# Side-chain choices for a minibinder against a SpoU methyltransferase

An arginine on a target loop, able to offer charge, hydrogen bonds and a broad surface for packing, distinguishes this binding site. The target is a bacterial tRNA/rRNA methyltransferase SpoU type domain-containing protein, possibly just one domain of it.

Target sequence: MQPRKIIILENIRSAYNVGNCIRTADALGWEVRLTGYSPSPVENPKVKKTSLGAEEQVQLKQFNYSTDAIQEAKRLGISVIAAEIAPEAVSLTNYKREGKQSLAIIFGNEVEGVLPQTLKAVDEVVFIPMQGVKESLNIGQSSAIIMRELR

Starting minibinder, 91 residues: GWKRVDVKVKVVRSDEHITIPVEVKYQRGDELENLFIYAALEKIGDNFHIVIKAYDEDDNTPPILLGESTVPASKVDDKVKEIIKDILKNV

Predicted structure:
Amino acid sequence: MQPRKIIILENIRSAYNVGNCIRTADALGWEVRLTGYSPSPVENPKVKKTSLGAEEQVQLKQFNYSTDAIQEAKRLGISVIAAEIAPEAVSLTNYKREGKQSLAIIFGNEVEGVLPQTLKAVDEVVFIPMQGVKESLNIGQSSAIIMRELR
Amino acid sequence: GWKRVDVKVKVVRSDEHITIPVEVKYQRGDELENLFIYAALEKIGDNFHIVIKAYDEDDNTPPILLGESTVPASKVDDKVKEIIKDILKNV
């Protein structure tokens, strides 16, 4: 069975960011889940301006709540992590999938991050170590780095 | 002008956090725009601290603080209903 790679986009503000993530997910062989009010390409055509057809290629699924997406992943034996700067987070540099097992990773709102309730429900939290003074990257950039690293 | 065409309200709860993401869709002719409202309630001691912000779709535009308050934990459920009612009244 091929390992599954899933990106979960929780409460994303920008339709353009969702479309960029979808395009990258298609290019790197990741499935996409939209949770909360993350704009879908069906309900918000602006998503298509950056997904450029990839929205019809990726396996795309919506959930009202991230906890529902997490419970589905857990039922399928898929490890679930979140990308966030948090006290319990480990550096992406030190995170490795043993045996290339299936993985889902959650990205959160551009301003508020991943919901606290969602962070409590994941198996692990990772962050991208930064060398500059910036505290975060745009989600399109950070998701691409993580999807490429955890390929 | 802009007409409200849809509102989605969600409530996410745990013992220490209540989060209320709201999506409001507006339409003007063929144009669609979204407004997001995010109420975050965090338990601090015997109280919940409450911050409510509004965002548009442009992640270059800073959020607008709509309100900040504190209520006793015993009153948080009533406050959540009040927050939702006030948001729906004003959007």

The binder meets that arginine, Arg13, and the surrounding target surface with four strands and a loop. All structures and outcomes here are computed, and none has been checked by experiment. Each variant mutates the baseline, the best binder so far, and its mutations carry forward only where stated.

## 1. Positions 58 and 59

What happens with tyrosine in place of Asp58 and lysine in place of Asp59?

Prediction: The variant ranks lower. In the baseline's loop, Asp58 makes a backbone hydrogen bond to target Arg13, while Asp59 bonds to target Asn17. Lysine might seem suited to the target's nearby Glu110, but the variant cannot be placed reliably, and neither mutation can be blamed alone.

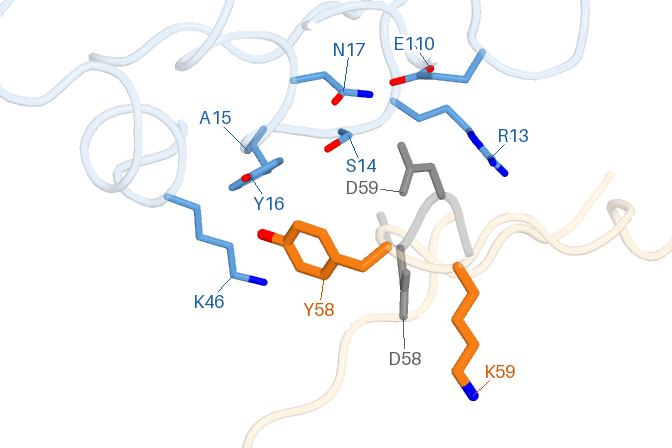
Tyr58 and Lys59 near target Arg13, Asn17 and Glu110, with old side chains gray, new ones orange and target residues blue. In every panel, a dashed line is a polar contact in that particular model; some don't hold up in repeat predictions, and the text doesn't count them.

## 2. Position 36

How does tryptophan in place of Phe36 fare?

Prediction: It is expected to be harmful. Phe36, on the third strand, rests against target Arg13 and Tyr37. With tryptophan the binding arrangement becomes uncertain, perhaps because the larger ring fits poorly there.

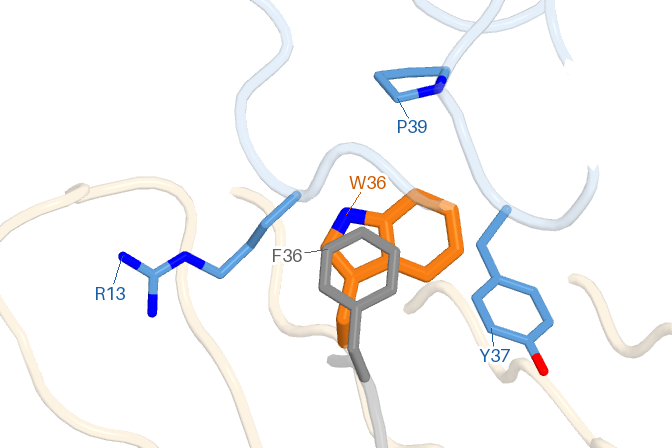
Tryptophan in place of Phe36, near target Arg13 and Tyr37.

## 3. Positions 58 and 59

What about leucine in place of Asp58 and alanine in place of Asp59?

Prediction: This pair ranks lower. Neither new side chain can hydrogen-bond as Asp59 does with target Asn17, and no dependable complex emerges. The loop may need polar or acidic character.

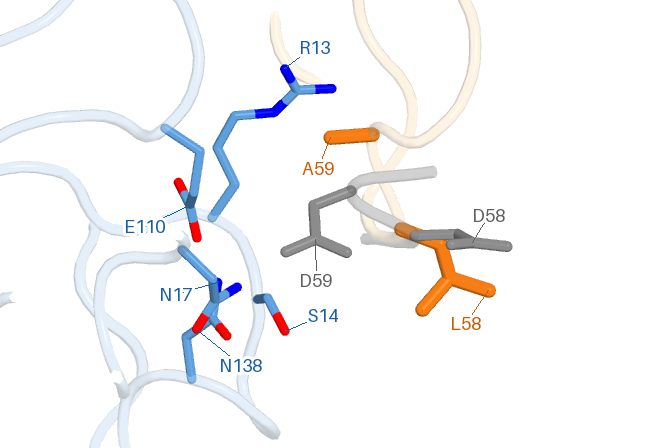
Leu58 and Ala59 near target Arg13, Asn17 and Glu110.

## 4. Positions 36 and 56

What follows from valine in place of Phe36 and asparagine in place of Asp56?

Prediction: Together they are predicted to be harmful. Valine removes the ring lying against target Arg13 and Tyr37, and asparagine removes the charge behind a salt bridge to that arginine. Either loss could explain why the binder's placement becomes doubtful.

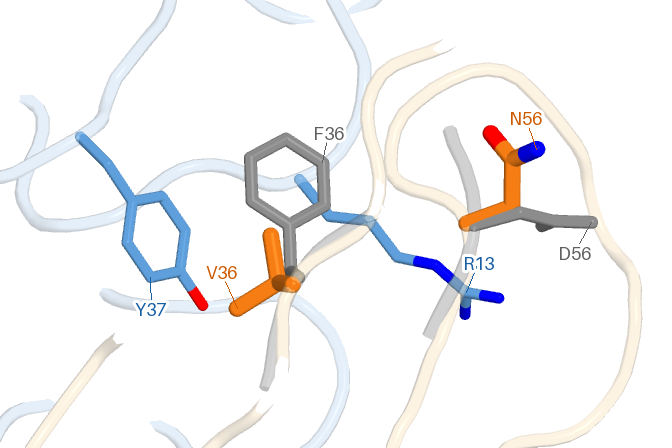
Val36 and Asn56, overlaid on the baseline's pose, near target Arg13 and Tyr37.

## 5. Position 57

What does lysine in place of Glu57 do?

Prediction: The design ranks lower. Glu57 forms a salt bridge from the binder's loop to target Lys46. Reversing its charge plausibly turns attraction into repulsion, although the variant gives no trustworthy geometry to inspect.

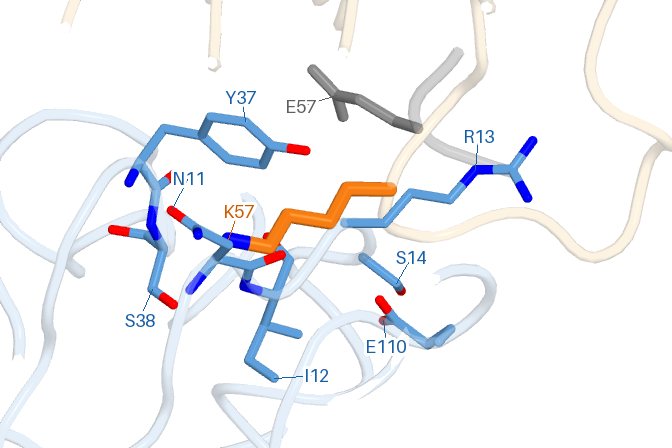
Lysine in place of Glu57, overlaid on the baseline's pose, with target Arg13, Tyr37 and Glu110.

## 6. Position 12

How does tyrosine in place of Val12 compare?

Prediction: It appears harmless, ranking about level. On the first strand, either residue touches target Tyr65, Leu115 and Gln117 and makes a backbone hydrogen bond to that glutamine. The larger side chain finds no new partner.

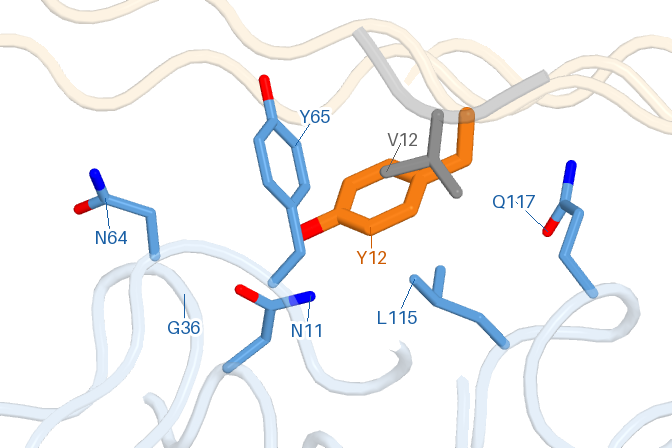
Tyrosine in place of Val12, near target Tyr65, Leu115 and Gln117.

## 7. Position 38

What happens with histidine in place of Tyr38?

Prediction: The variant ranks far higher and becomes the baseline. Tyrosine on the third strand contacts target Glu112 and Leu115, whereas histidine keeps only Glu112. Binder Tyr55 also leaves target Glu112 to hydrogen-bond with target Tyr37 and Asn109. The smaller ring may ease crowding in this polar patch.

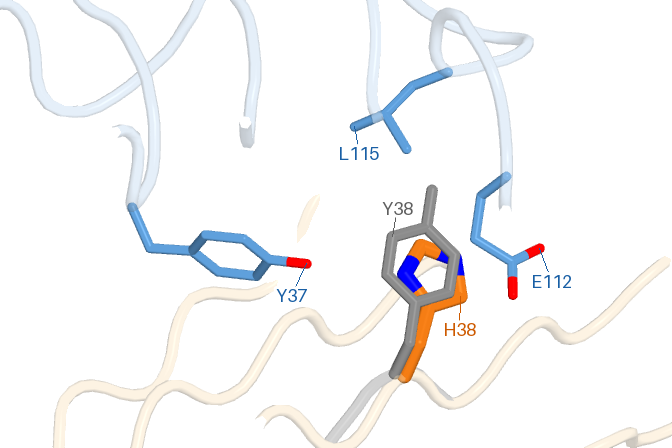
Histidine in place of Tyr38, near target Tyr37, Glu112 and Leu115.

## 8. Position 57

How does alanine in place of Glu57 fare?

Prediction: It is predicted to be very harmful. Alanine cannot keep the salt bridge to target Lys46, and the binder has no reliable placement. Since removing the acid hurts even without adding a positive charge, the glutamate itself probably contributes.

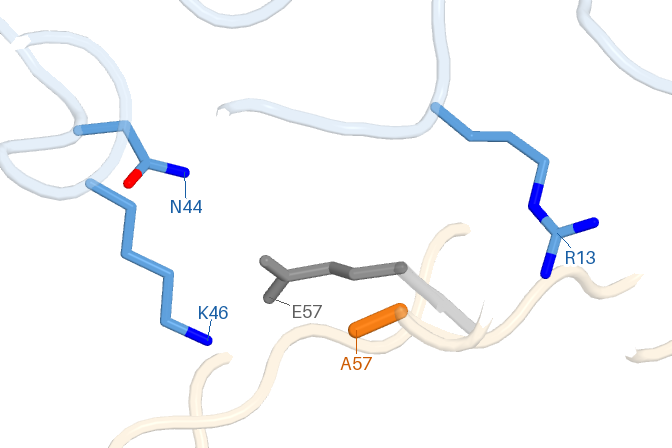
Alanine in place of Glu57, near target Arg13, Asn44 and Lys46.

## 9. Positions 38 and 55

What about phenylalanine in place of His38 and glutamine in place of Tyr55?

Prediction: The ranking is essentially unchanged. Phe38 reaches target Asn11 and Asn109 as well as Glu112. Gln55 stays against target Arg13 and Val111 and bonds to Asn109, but loses the bond to target Tyr37. Contacts along the binder's first strand also shift, so gains and losses may cancel.

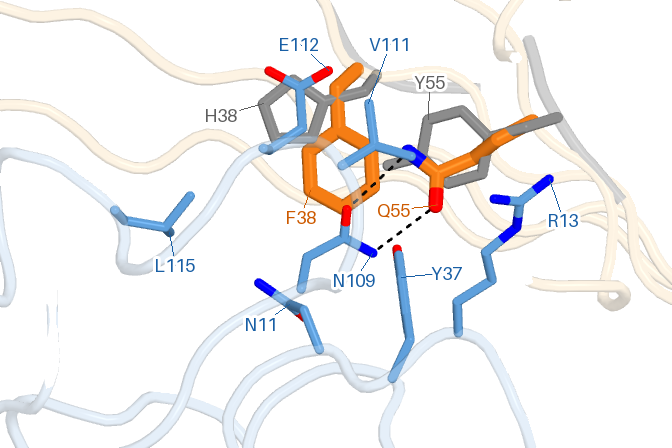
Phe38 and Gln55 near target Asn11, Arg13, Asn109 and Glu112.

## 10. Position 36

What does glutamine in place of Phe36 do?

Prediction: The design ranks far lower. A flexible amide replaces the ring against target Arg13 and Tyr37, leaving the complex poorly defined. Taken with the tryptophan result, this suggests a need for a nonpolar surface of about phenylalanine's size.

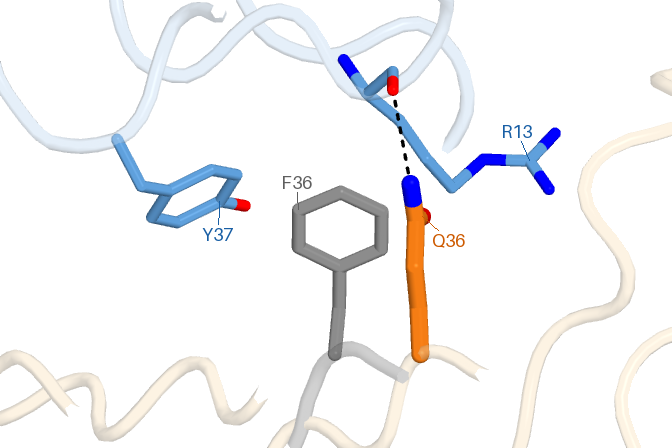
Glutamine in place of Phe36, near target Arg13 and Tyr37.

## 11. Position 63

How does valine in place of Pro63 compare?

Prediction: This mutation is expected to be very harmful. Pro63 leans on target Val111 in the baseline, while the variant's position is uncertain. Valine is also nonpolar, so proline's restraint on the loop backbone may be what matters.

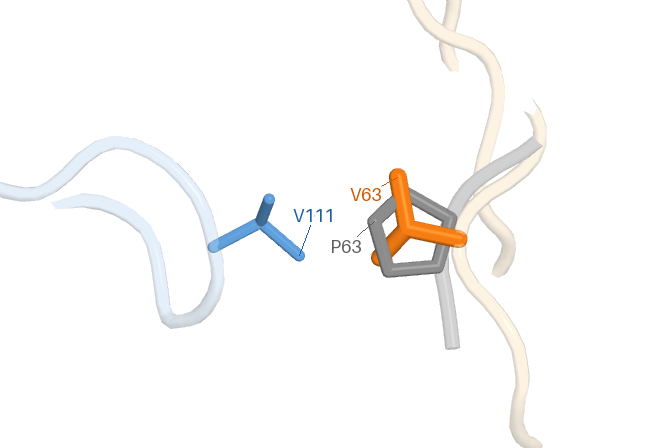
Valine in place of Pro63, overlaid on the baseline's pose, near target Val111.

## 12. Position 10

What follows from leucine in place of Lys10?

Prediction: It is predicted to be very helpful and joins the baseline. Both residues sit against target Gly36, Asn64 and Tyr65, but leucine may cover this uncharged surface without the cost of shielding a charge from water. Nearby, binder Lys8 trades its salt bridge with target Glu43 for hydrogen bonds to target Asn64 and the Gly36 backbone. Binder Tyr55 loses its bonds to target Tyr37 and Asn109, suggesting they are dispensable.

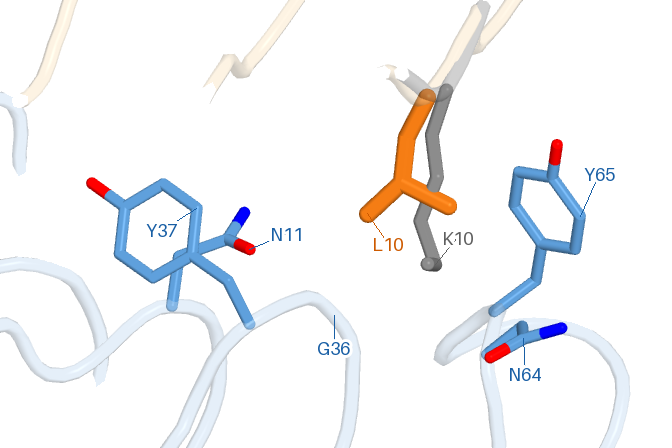
Leucine in place of Lys10, near target Gly36, Asn64 and Tyr65.

## 13. Positions 23 and 34

What happens with arginine in place of Glu23 and phenylalanine in place of Asn34?

Prediction: The pair ranks higher, and both carry forward. On the second strand, Arg23 keeps glutamate's contact with target Tyr37, adding a hydrogen bond to its backbone and a salt bridge to target Glu43. Phe34 settles against target Asn44, which asparagine only grazes. Either mutation, or both, could supply the gain.

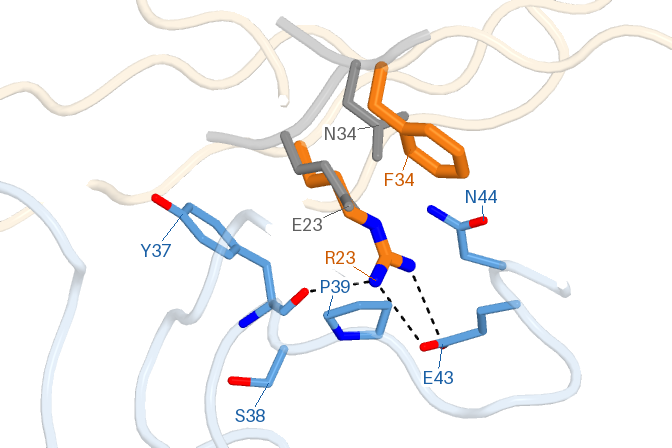
Arg23 and Phe34 near target Tyr37, Glu43 and Asn44.

## 14. Positions 38 and 57

How do glutamate in place of His38 and tyrosine in place of Glu57 fare?

Prediction: Together they rank lower. His38 now hydrogen-bonds to target Tyr37; glutamate loses that bond and brings a negative charge close to target Glu112. Tyr57 gives up the links to target Asn44 and Lys46 and merely brushes Arg13. Both changes look unfavorable, but their effects cannot be separated.

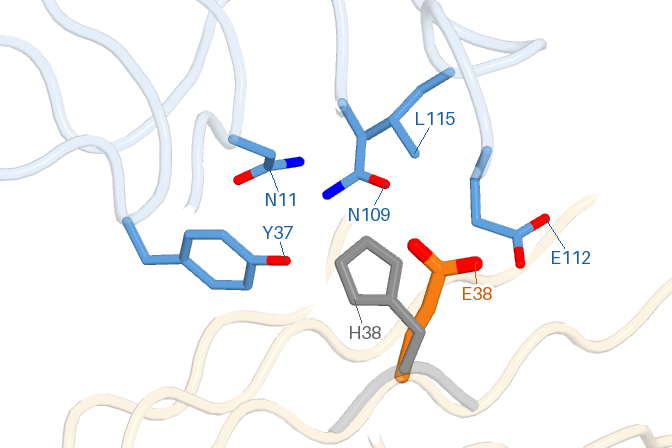
Glutamate in place of His38, near target Tyr37 and Glu112.

## 15. Position 38

What about glutamine in place of His38?

Prediction: It is predicted to be harmless, with no real change in rank. Glutamine stays against target Glu112 but loses contact with target Tyr37. Histidine's hydrogen bond therefore seems optional when another neutral side chain fills the space.

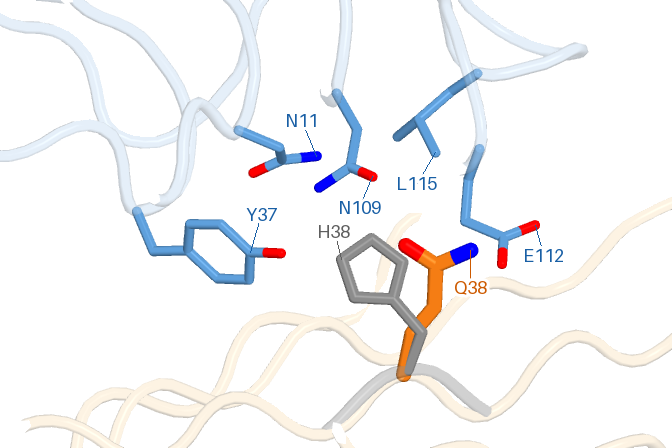
Glutamine in place of His38, near target Tyr37 and Glu112.

## 16. Position 23

What does tyrosine in place of Arg23 do?

Prediction: The variant ranks lower. The new ring still touches target Tyr37, but the bond to that residue's backbone and the salt bridge to target Glu43 disappear. Binder Lys8 and His38 lose contacts too. Arginine's charge and hydrogen bonding apparently offer more than packing alone.

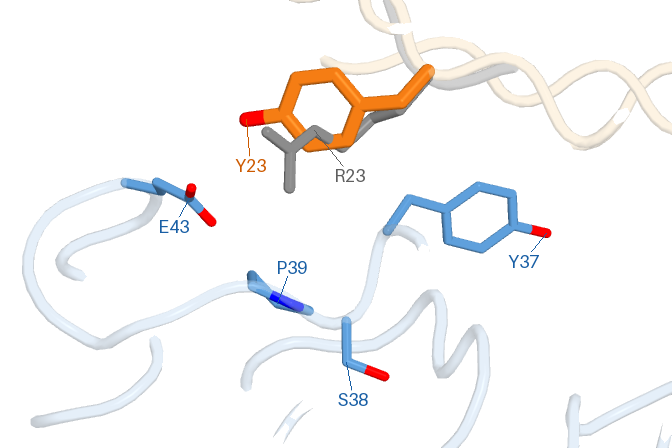
Tyrosine in place of Arg23, near target Tyr37 and Glu43.

## 17. Positions 55 and 56

How do methionine in place of Tyr55 and threonine in place of Asp56 compare?

Prediction: The pair appears harmless, ranking level with the baseline. Met55 still lies against target Arg13 and Val111, though the bond to target Glu112 is gone. Thr56 preserves the backbone hydrogen bond to target Arg13, and binder Asp59 gains a salt bridge to that arginine, which may compensate.

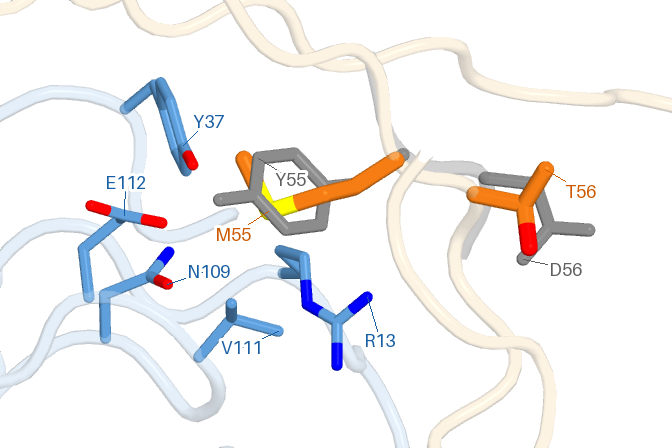
Met55 and Thr56 near target Arg13, Val111 and Glu112.

## What the predictions favor

The best design ranks far above the start and carries Leu10, Arg23, Phe34 and His38.

Final sequence: GWKRVDVKVLVVRSDEHITIPVRVKYQRGDELEFLFIHAALEKIGDNFHIVIKAYDEDDNTPPILLGESTVPASKVDDKVKEIIKDILKNV

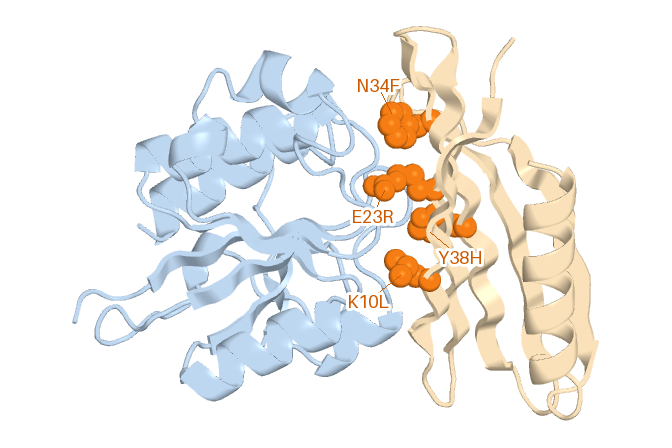
The final complex, with the target pale blue, the binder pale orange and side chains that differ from the start as orange spheres.

Along the binder's strands, the predictions favor leucine at 10 against target Tyr65, arginine at 23 facing target Glu43, and phenylalanine at 36 against target Arg13 and Tyr37. Position 38 suits a neutral residue smaller than tyrosine, such as histidine or glutamine. Phe34 adds packing, though its separate value is unknown. Position 12 accepts valine or tyrosine, and 55 tolerates glutamine or methionine in the combinations tested.

In the binder's loop, the predictions favor glutamate at 57 for target Lys46, proline at 63, and keeping the aspartate pair at 58 and 59. They argue against removing or reversing the charge at 57, putting a bulkier or polar residue at 36, and probably placing an acid at 38 beside target Glu112.